Designing a nanobody against Peptidase E

The target is Peptidase E from Bacteroidota, possibly a single domain of it: MSGFILSLIFCSLMHPVHISSLNIEYNDSRKAFIVSFKMNKEDLESAVQFKYNKIVKILENEDNNEADKWVNSYILDNFALIINDKDKTRNKLKFVSKSTDNESLWFIYEYKFNGKLKSVVVKNRILQDLYMDQVNLLIFTYREIQNAFKLRYNENVAEIDLKKVS

The starting binder is a 118-residue nanobody: EVQLVESGGGLVQPGGSLRLSCTASGMDVSTYPMGWYRQAPGNQRELAATIGVLGSTGYADSVKGRFTISRDKNTVYLQMNSLKPEDTAVYYCHLNKFGNVLDDREYWGQGTQVTVSS

Predicted complex (target, then binder):
Amino acid sequence: MSGFILSLIFCSLMHPVHISSLNIEYNDSRKAFIVSFKMNKEDLESAVQFKYNKIVKILENEDNNEADKWVNSYILDNFALIINDKDKTRNKLKFVSKSTDNESLWFIYEYKFNGKLKSVVVKNRILQDLYMDQVNLLIFTYREIQNAFKLRYNENVAEIDLKKVS
Amino acid sequence: EVQLVESGGGLVQPGGSLRLSCTASGMDVSTYPMGWYRQAPGNQRELAATIGVLGSTGYADSVKGRFTISRDKNTVYLQMNSLKPEDTAVYYCHLNKFGNVLDDREYWGQGTQVTVSS
Repeated sequence: MSGFILSLIFCSLMHPVHISSLNIEYNDSRKAFIVSFKMNKEDLESAVQFKYNKIVKILENEDNNEADKWVNSYILDNFALIINDKDKTRNKLKFVSKSTDNESLWFIYEYKFNGKLKSVVVKNRILQDLYMDQVNLLIFTYREIQNAFKLRYNENVAEIDLKKVS
Repeated sequence: EVQLVESGGGLVQPGGSLRLSCTASGMDVSTYPMGWYRQAPGNQRELAATIGVLGSTGYADSVKGRFTISRDKNTVYLQMNSLKPEDTAVYYCHLNKFGNVLDDREYWGQGTQVTVSS
């Protein structure tokens, strides 16, 4: 039995994984949620091109604000953080930093919030306009509470009820 | 403004096939995800198949391997093979106009009945 043939078959059966991750963690000293996206760079370039008819290239050591501006627009069109039944995402989600690795882009935002947290709704359909099998992982952390979600094309909303904690 | 018109439903014996079609009018829909949902009596509407703008497809586990979604410009097709009685439902064409995540416009057809019975 040729192991070389089996290796080629396994390589051809490995599908690209369409996964993003989103970490939302409350920082008590800053009175803010830190909102961290990890997304595939090439997929984001394709999504920007498709949605806005703009060709962009995300570069690691680049201060190219054009690509980052379009990625930010794309995120804001496909993500919402609804705190206590109020959506202030566009007004309160403030860009902090970007970093990259070989295949991924990290976009980090801050969302200032000081008060009693009663409910959180997260909508995230990033890249689900391109890939019907895109899974957007979410980890939400508020003090001792941590929830994890897998957001899919037809189930891209996470609801977190915090009333019983207080 | 957008109208989705389904056709191709009907009565078929178990193991049979049907092809549904959905034609969109009122705008160019080639740049939006489209799909088919179904609703059996007493159940919630559920996703059966969807097709993205770049040809990416998704299927419910219950229909995978038996149903095939395809698209030609403003028309979406659902080829349904090896039909089972549990496939009996009203099938709705669906379009998701991806815009602002909080102000999306979803469009639905009127539905077409598929009945699988001996």

The site spans helices, strands and loops of the target. The nanobody's first two binding loops, CDR1 and CDR2, cover a largely hydrophobic patch formed by target F50, L130, Y131, M132 and Y153. CDR3 reaches across more polar ground, including target D77, N78, D87, K123 and R125. Numbering runs sequentially along each chain and follows no antibody scheme.

Every structure and outcome here is a prediction, and none rests on a binding measurement. Each step mutates the baseline, meaning the best design so far, and is compared with it.

Step 1. Q: What happens with P33Q+L54I, in CDR1 and CDR2? A: The design ranks far worse. In the baseline, binder P33 rests against target D129, M132 and Y153, and binder L54 against target L130. The variant cannot be placed reliably, so its contacts are unknown. Trading a compact, rigid proline for a longer polar chain may spoil the fit, but the isoleucine could also contribute.

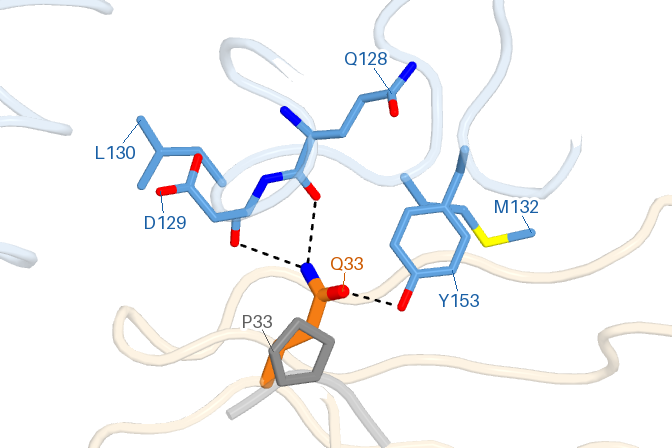
P33Q near target D129, M132 and Y153, with the old side chain in gray, the new one in orange and target residues in blue. These views use one predicted model apiece and draw its polar contacts as dashes; the text goes by what most predictions agree on, which may be fewer bonds.

Step 2. Q: How does L54R, in CDR2, fare alone? A: It ranks better and becomes the baseline. Arginine leans on target L130 just as leucine does, so that contact does not explain the gain. Possibly its flexible carbon stem preserves the hydrophobic contact while its charged tip is more comfortable in water.

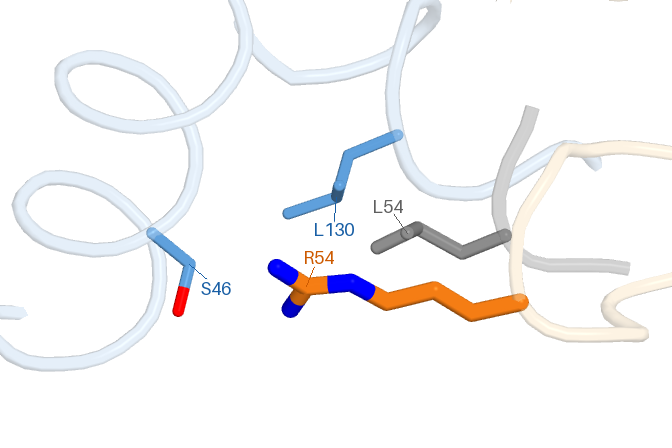
L54R beside target S46 and L130.

Step 3. Q: What about G52Y+R54P, both in CDR2? A: This pair ranks far worse. Binder G52 only grazes target M132 and binder R54 lies against target L130, whereas the variant has no dependable placement. Tyrosine adds a large ring where there is no side chain, and proline restricts the backbone, so either might distort the loop.

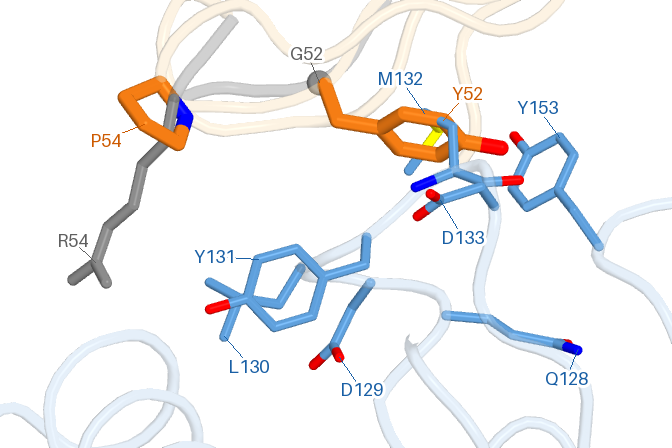
G52Y+R54P overlaid on the baseline pose, near target D129, L130, Y131 and M132.

Step 4. Q: Where does N96F, in CDR3, leave the design? A: It ranks worse. The asparagine just brushes target R125 and Y153, while phenylalanine settles against Y153. Binder V101 gains target F79 and A80 but stops packing against D77. Binder L47 loses target N154, and binder G99 loses its backbone hydrogen bond to target K51. The ring seems to win its contact by shifting its neighbours.

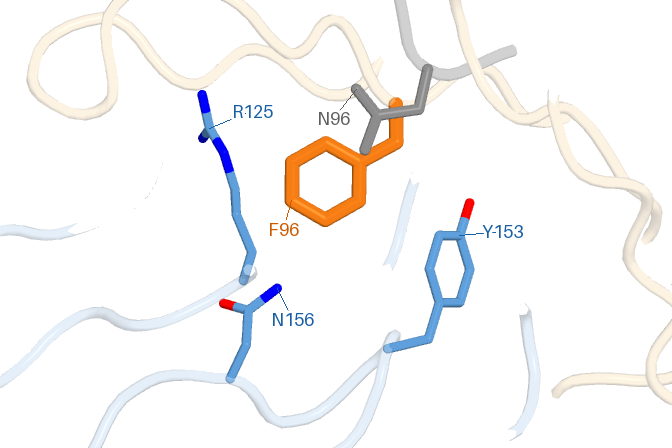
N96F with target R125, Y153 and N156.

Step 5. Q: What does R54Y do in CDR2? A: The variant ranks far worse. Arginine's contact with target L130 gives way to a complex too uncertain to interpret. Tyrosine might look like a natural partner for leucine, but its broad, rigid ring may fit here less easily than a flexible chain.

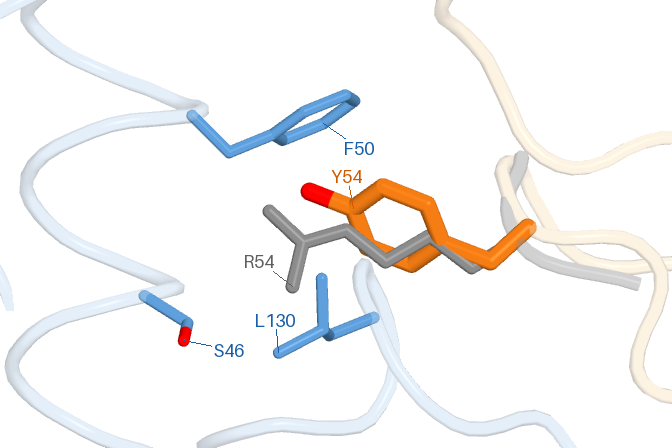
R54Y superimposed on the baseline pose, with target S46, F50 and L130.

Step 6. Q: And T50R, at the start of CDR2? A: Far worse is how it ranks. Binder T50 sits against target M132 and Y153, and with arginine no convincing arrangement emerges. A long, charged side chain probably lacks both room and a compensating charge beside these residues.

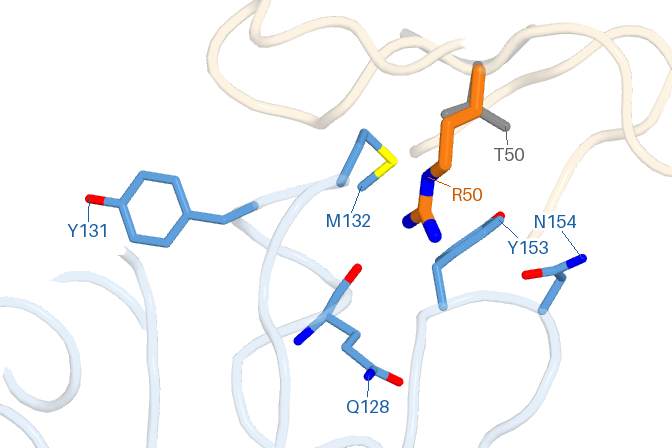
T50R set onto the baseline pose, near target M132, Y153 and N154.

Step 7. Q: How does G52L+G99S, replacing glycines in CDR2 and CDR3, compare? A: It ranks worse. Where glycine hardly reaches target M132, leucine contacts the whole stretch from D129 to M132. Binder S99 keeps the backbone hydrogen bond to target K51 but drops the one to R125. Binder P33 also loses target M132 and Y153, and binder L47 loses target N154. Added bulk may wedge the surfaces apart, though neither mutation is tested alone.

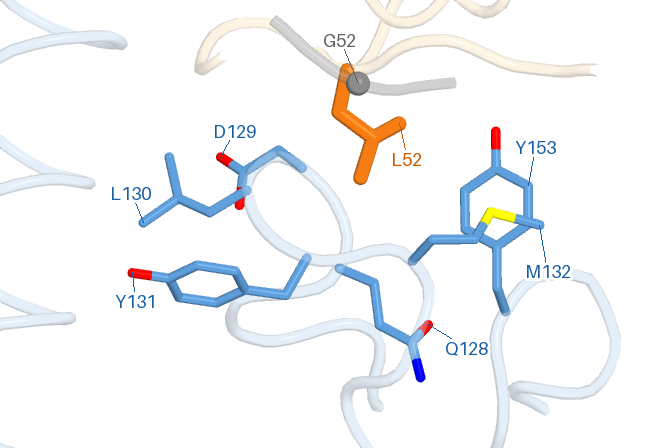
G52L against target D129, L130, Y131 and M132.

Step 8. Q: What comes of F98H+N100W in CDR3? A: The result ranks far worse. In the baseline, binder F98 contacts target R125, Q128, D129 and Y153, while binder N100 skims target D77, R90 and R125. The variant's position is unresolved. Histidine offers less hydrophobic surface and tryptophan demands much more space, and either could be responsible.

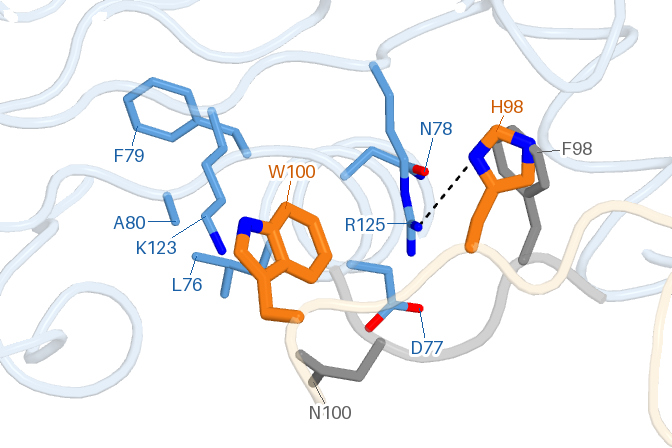
F98H+N100W near target D77, N78, K123 and R125.

Step 9. Q: What if the only mutation is F98W? A: The ranking is about the same, and the baseline stays. Tryptophan retains phenylalanine's packing partners and the backbone hydrogen bond to target K51, and adds a hydrogen bond to target N78. Binder V53 gains a backbone bond with target D129 and binder V101 reaches target F79, but binder P33 loses target M132. A larger aromatic ring appears to be tolerated without net benefit.

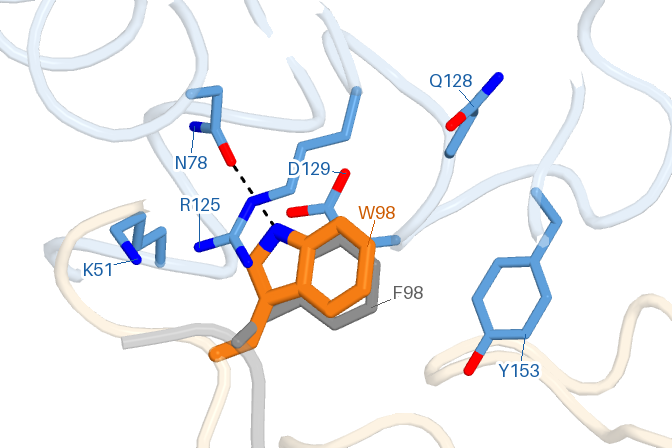
F98W among target K51, N78, R125, D129 and Y153.

Step 10. Q: How does CDR2 take G52F+V53F? A: The design ranks far worse. Binder G52 lightly touches target M132 and binder V53 meets target F50, but the variant yields no trustworthy complex. Two adjacent rings may overcrowd the loop. Each replacement of G52 so far accompanies a decline, although always alongside another mutation.

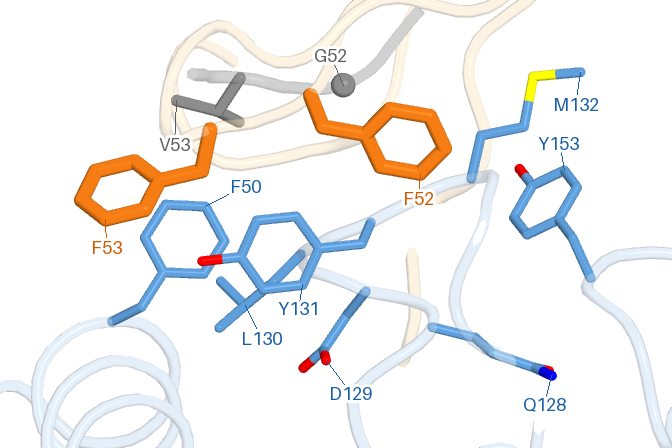
G52F+V53F with target F50, D129, L130 and M132.

Step 11. Q: What follows from T31F+G99Q, in CDR1 and CDR3? A: This combination ranks far worse. In the baseline, binder T31 touches target F50, and the backbone of binder G99 hydrogen-bonds to target K51 and R125. No reliable contacts can be read for the variant. Glycine may permit a backbone shape that both glutamine and serine resist, but the new phenylalanine cannot be excluded as a cause.

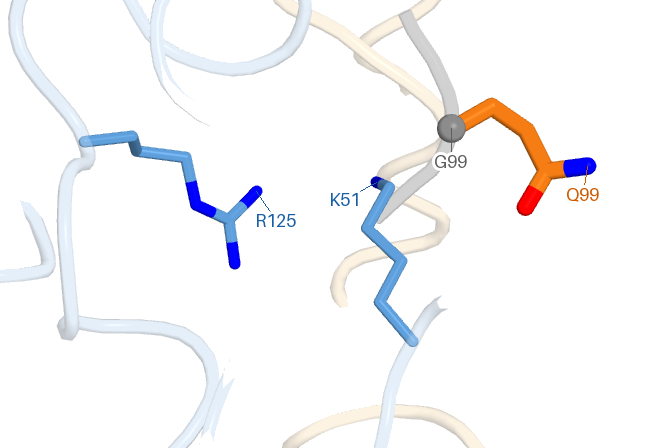
G99Q beside target K51 and R125.

Step 12. Q: Where does F98Y+L102Y, in CDR3, land? A: It ranks better, and both mutations enter the baseline. Binder Y98 keeps target R125, D129 and Y153, while giving up Q128 and the backbone bond to K51. Binder L102 contacts only target D87, whereas Y102 also reaches A80 and hydrogen-bonds to D87 and T89. Binder V53 gains packing and a backbone bond with target D129. In the binder framework, a hydrogen bond from Y37 replaces L47's contact with target N154. Fuller coverage at position 102 plausibly helps, but the credit belongs to the pair.

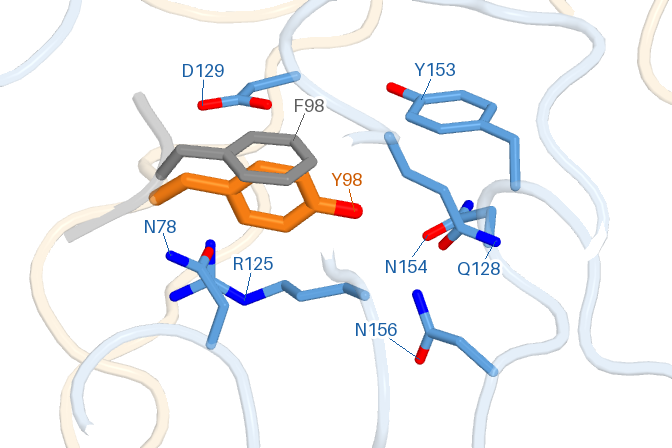
F98Y among target N78, R125, D129 and Y153.

Step 13. Q: What is the effect of S56T+N100S, in CDR2 and CDR3? A: The variant ranks far worse. Binder T56 still lies against target Y131, but its hydrogen bond moves from the backbone of target M132 to that of L130. Binder S100 keeps target D77 and adds a backbone bond to R125. Meanwhile, binder V53 loses its packing with target D129 and L130, and binder Y98 loses target Y153. Even conservative swaps can apparently nudge loops out of register.

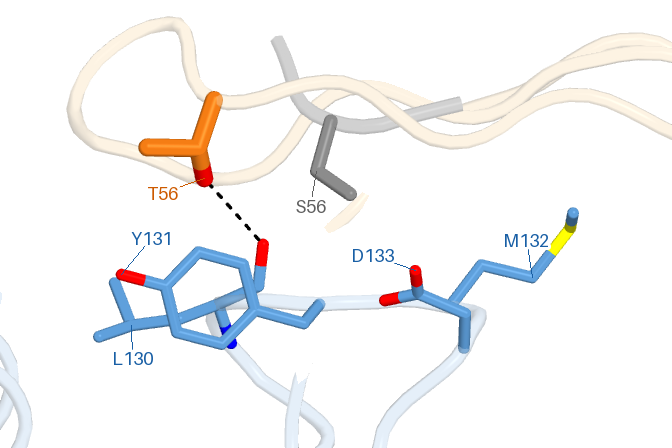
S56T next to target L130, Y131 and M132.

Step 14. Q: How does N96F fare on the present baseline? A: It ranks far worse. Binder N96 now hydrogen-bonds to target Y153 and N154, whereas phenylalanine can only rest against Y153. Binder L47 regains target N154, but binder Y37 loses its bond there, and binder V53 loses its hold on target D129. The penalty may exceed that of step 4 because the asparagine now has polar partners to lose.

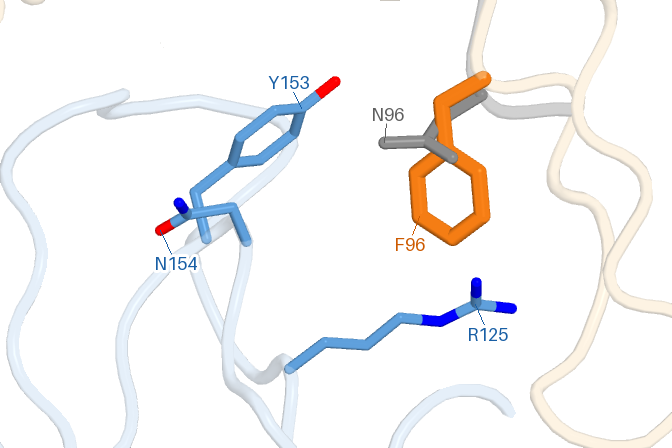
N96F with target R125, Y153 and N154.

Step 15. Q: What about I51L+Y102R, in CDR2 and CDR3? A: Together they rank worse. Binder position 51 scarcely meets target M132 with either side chain. Binder R102 gives up tyrosine's contacts with target A80 and T89, forming a salt bridge with D87 and hydrogen bonds to the backbone of L76 and F79. However, it also approaches the positive target R90, and binder D104 loses its salt bridge to target K123. These costs may outweigh the new bonds.

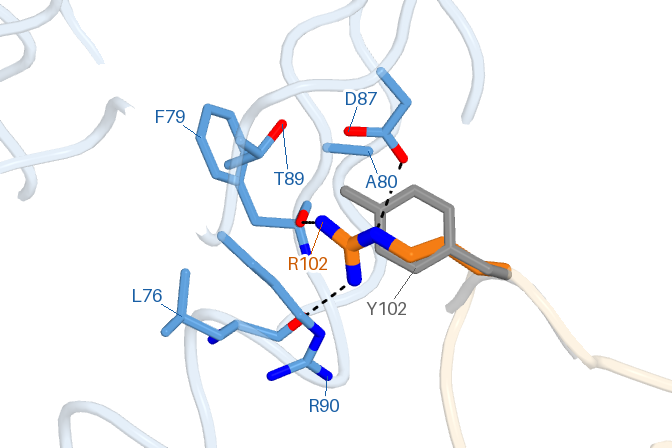
Y102R near target L76, F79, D87 and R90.

Step 16. Q: What does D104E do in CDR3? A: The design ranks worse. Aspartate forms salt bridges with target K123 and R125, while glutamate keeps only R125. Binder N96 loses its hydrogen bonds to target Y153 and N154, and binder Y37 loses its bond to N154, although binder L47 regains contact there. Since the charge is unchanged, the extra length is the likely problem.

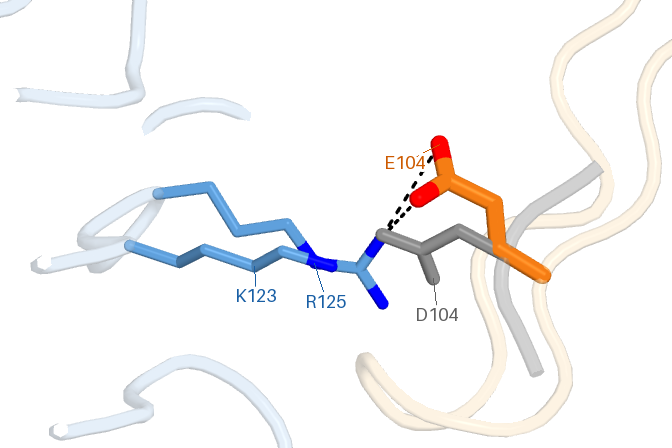
D104E facing target K123 and R125.

Step 17. Q: How does CDR3 respond to V101F+Y102F? A: The pair ranks worse. Binder V101 makes a backbone-to-backbone hydrogen bond with target D77 and nestles against D77, N78 and K123, whereas F101 contacts only target R90. Binder F102 keeps target A80 but loses D87 and T89. Binder Y98 also parts from target Y153, and binder D104 loses its bridge to target K123. The larger residue at 101 may pull this stretch from its seat.

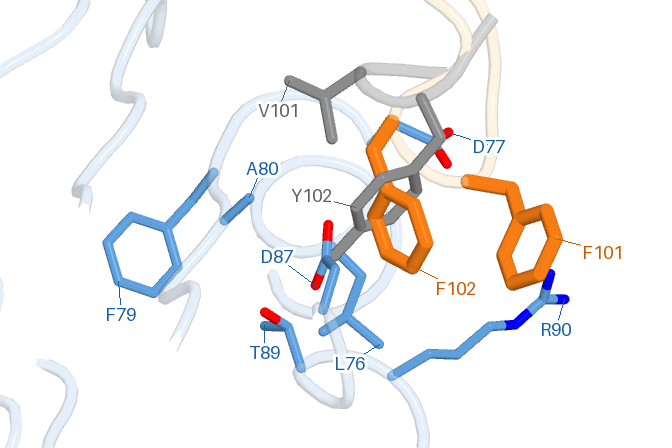
V101F+Y102F with target D77, A80, D87, T89 and R90.

Step 18. Q: What happens with K97V+Y102F, also in CDR3? A: It ranks better and becomes the baseline. Binder F102 gives up tyrosine's hydrogen bonds and its contact with target D87, and lies against target A80, I82, K88, T89, R90 and N91. Without a hydroxyl, the ring may settle more snugly. Neither residue at binder position 97 touches the target consistently, yet valine could help by shaping the loop, so the gain cannot be assigned to one mutation. The contrast with step 17 casts suspicion on V101F without proving it responsible.

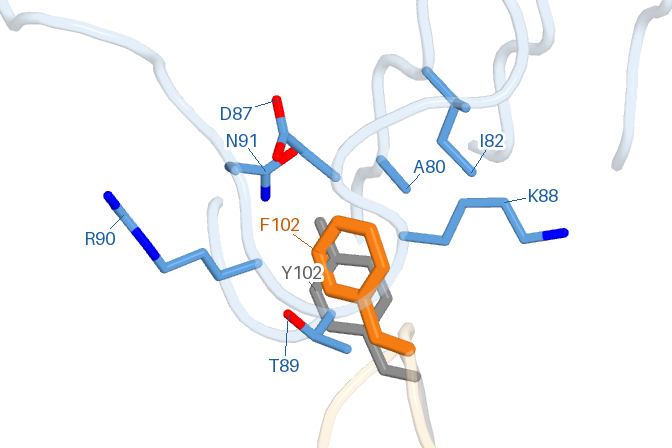
Y102F among target A80, I82, K88, T89, R90 and N91.

The best design overall carries L54R+K97V+F98Y+L102F: EVQLVESGGGLVQPGGSLRLSCTASGMDVSTYPMGWYRQAPGNQRELAATIGVRGSTGYADSVKGRFTISRDKNTVYLQMNSLKPEDTAVYYCHLNVYGNVFDDREYWGQGTQVTVSS

It ranks far better than the starting nanobody, and its interface is predicted with moderate confidence.

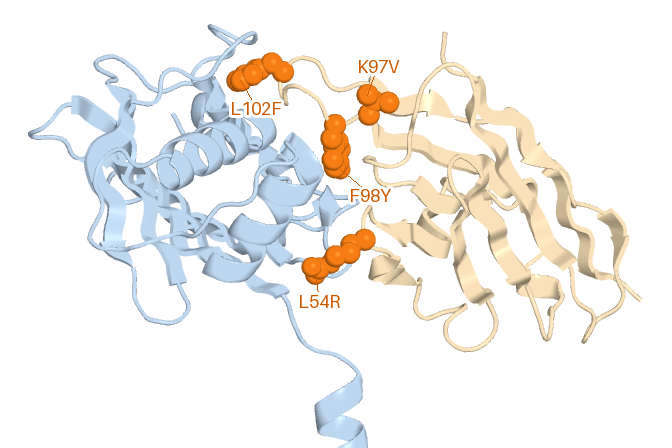
The whole final complex, with the target in pale blue, the binder in pale orange and the side chains that differ from the start as orange spheres.

So what does this target want from a binder? Around target M132 and Y153, the predictions favor compact binder residues: P33, T50 and G52. Nearby, binder V53 and S56 hydrogen-bond to the target backbone at D129 and M132, respectively. Binder position 54 does best with flexible, polar-tipped arginine, which in the final model lies against target F50 and L130 and hydrogen-bonds to Y131.

In CDR3, the predictions favor an aromatic ring at binder position 98, against target R125, D129 and Y153, and another at 102, against target A80, I82 and the K88 to N91 loop. Smaller binder residues supply the polar links: N96 to target Y153, the G99 backbone to target R125, the V101 backbone to target D77, and the short acid D104 to both target K123 and R125.

The same predictions argue against arginine at binder position 50, tyrosine at 54, phenylalanine at 96 and a longer acid at 104. Less certainly, since the evidence comes from paired mutations, they discourage replacing binder P33, G52 or G99, disturbing S56 and N100, enlarging V101, or putting a positive charge beside target R90. Throughout, a new contact seems worthwhile only when the rest of the modelled interface keeps its fit.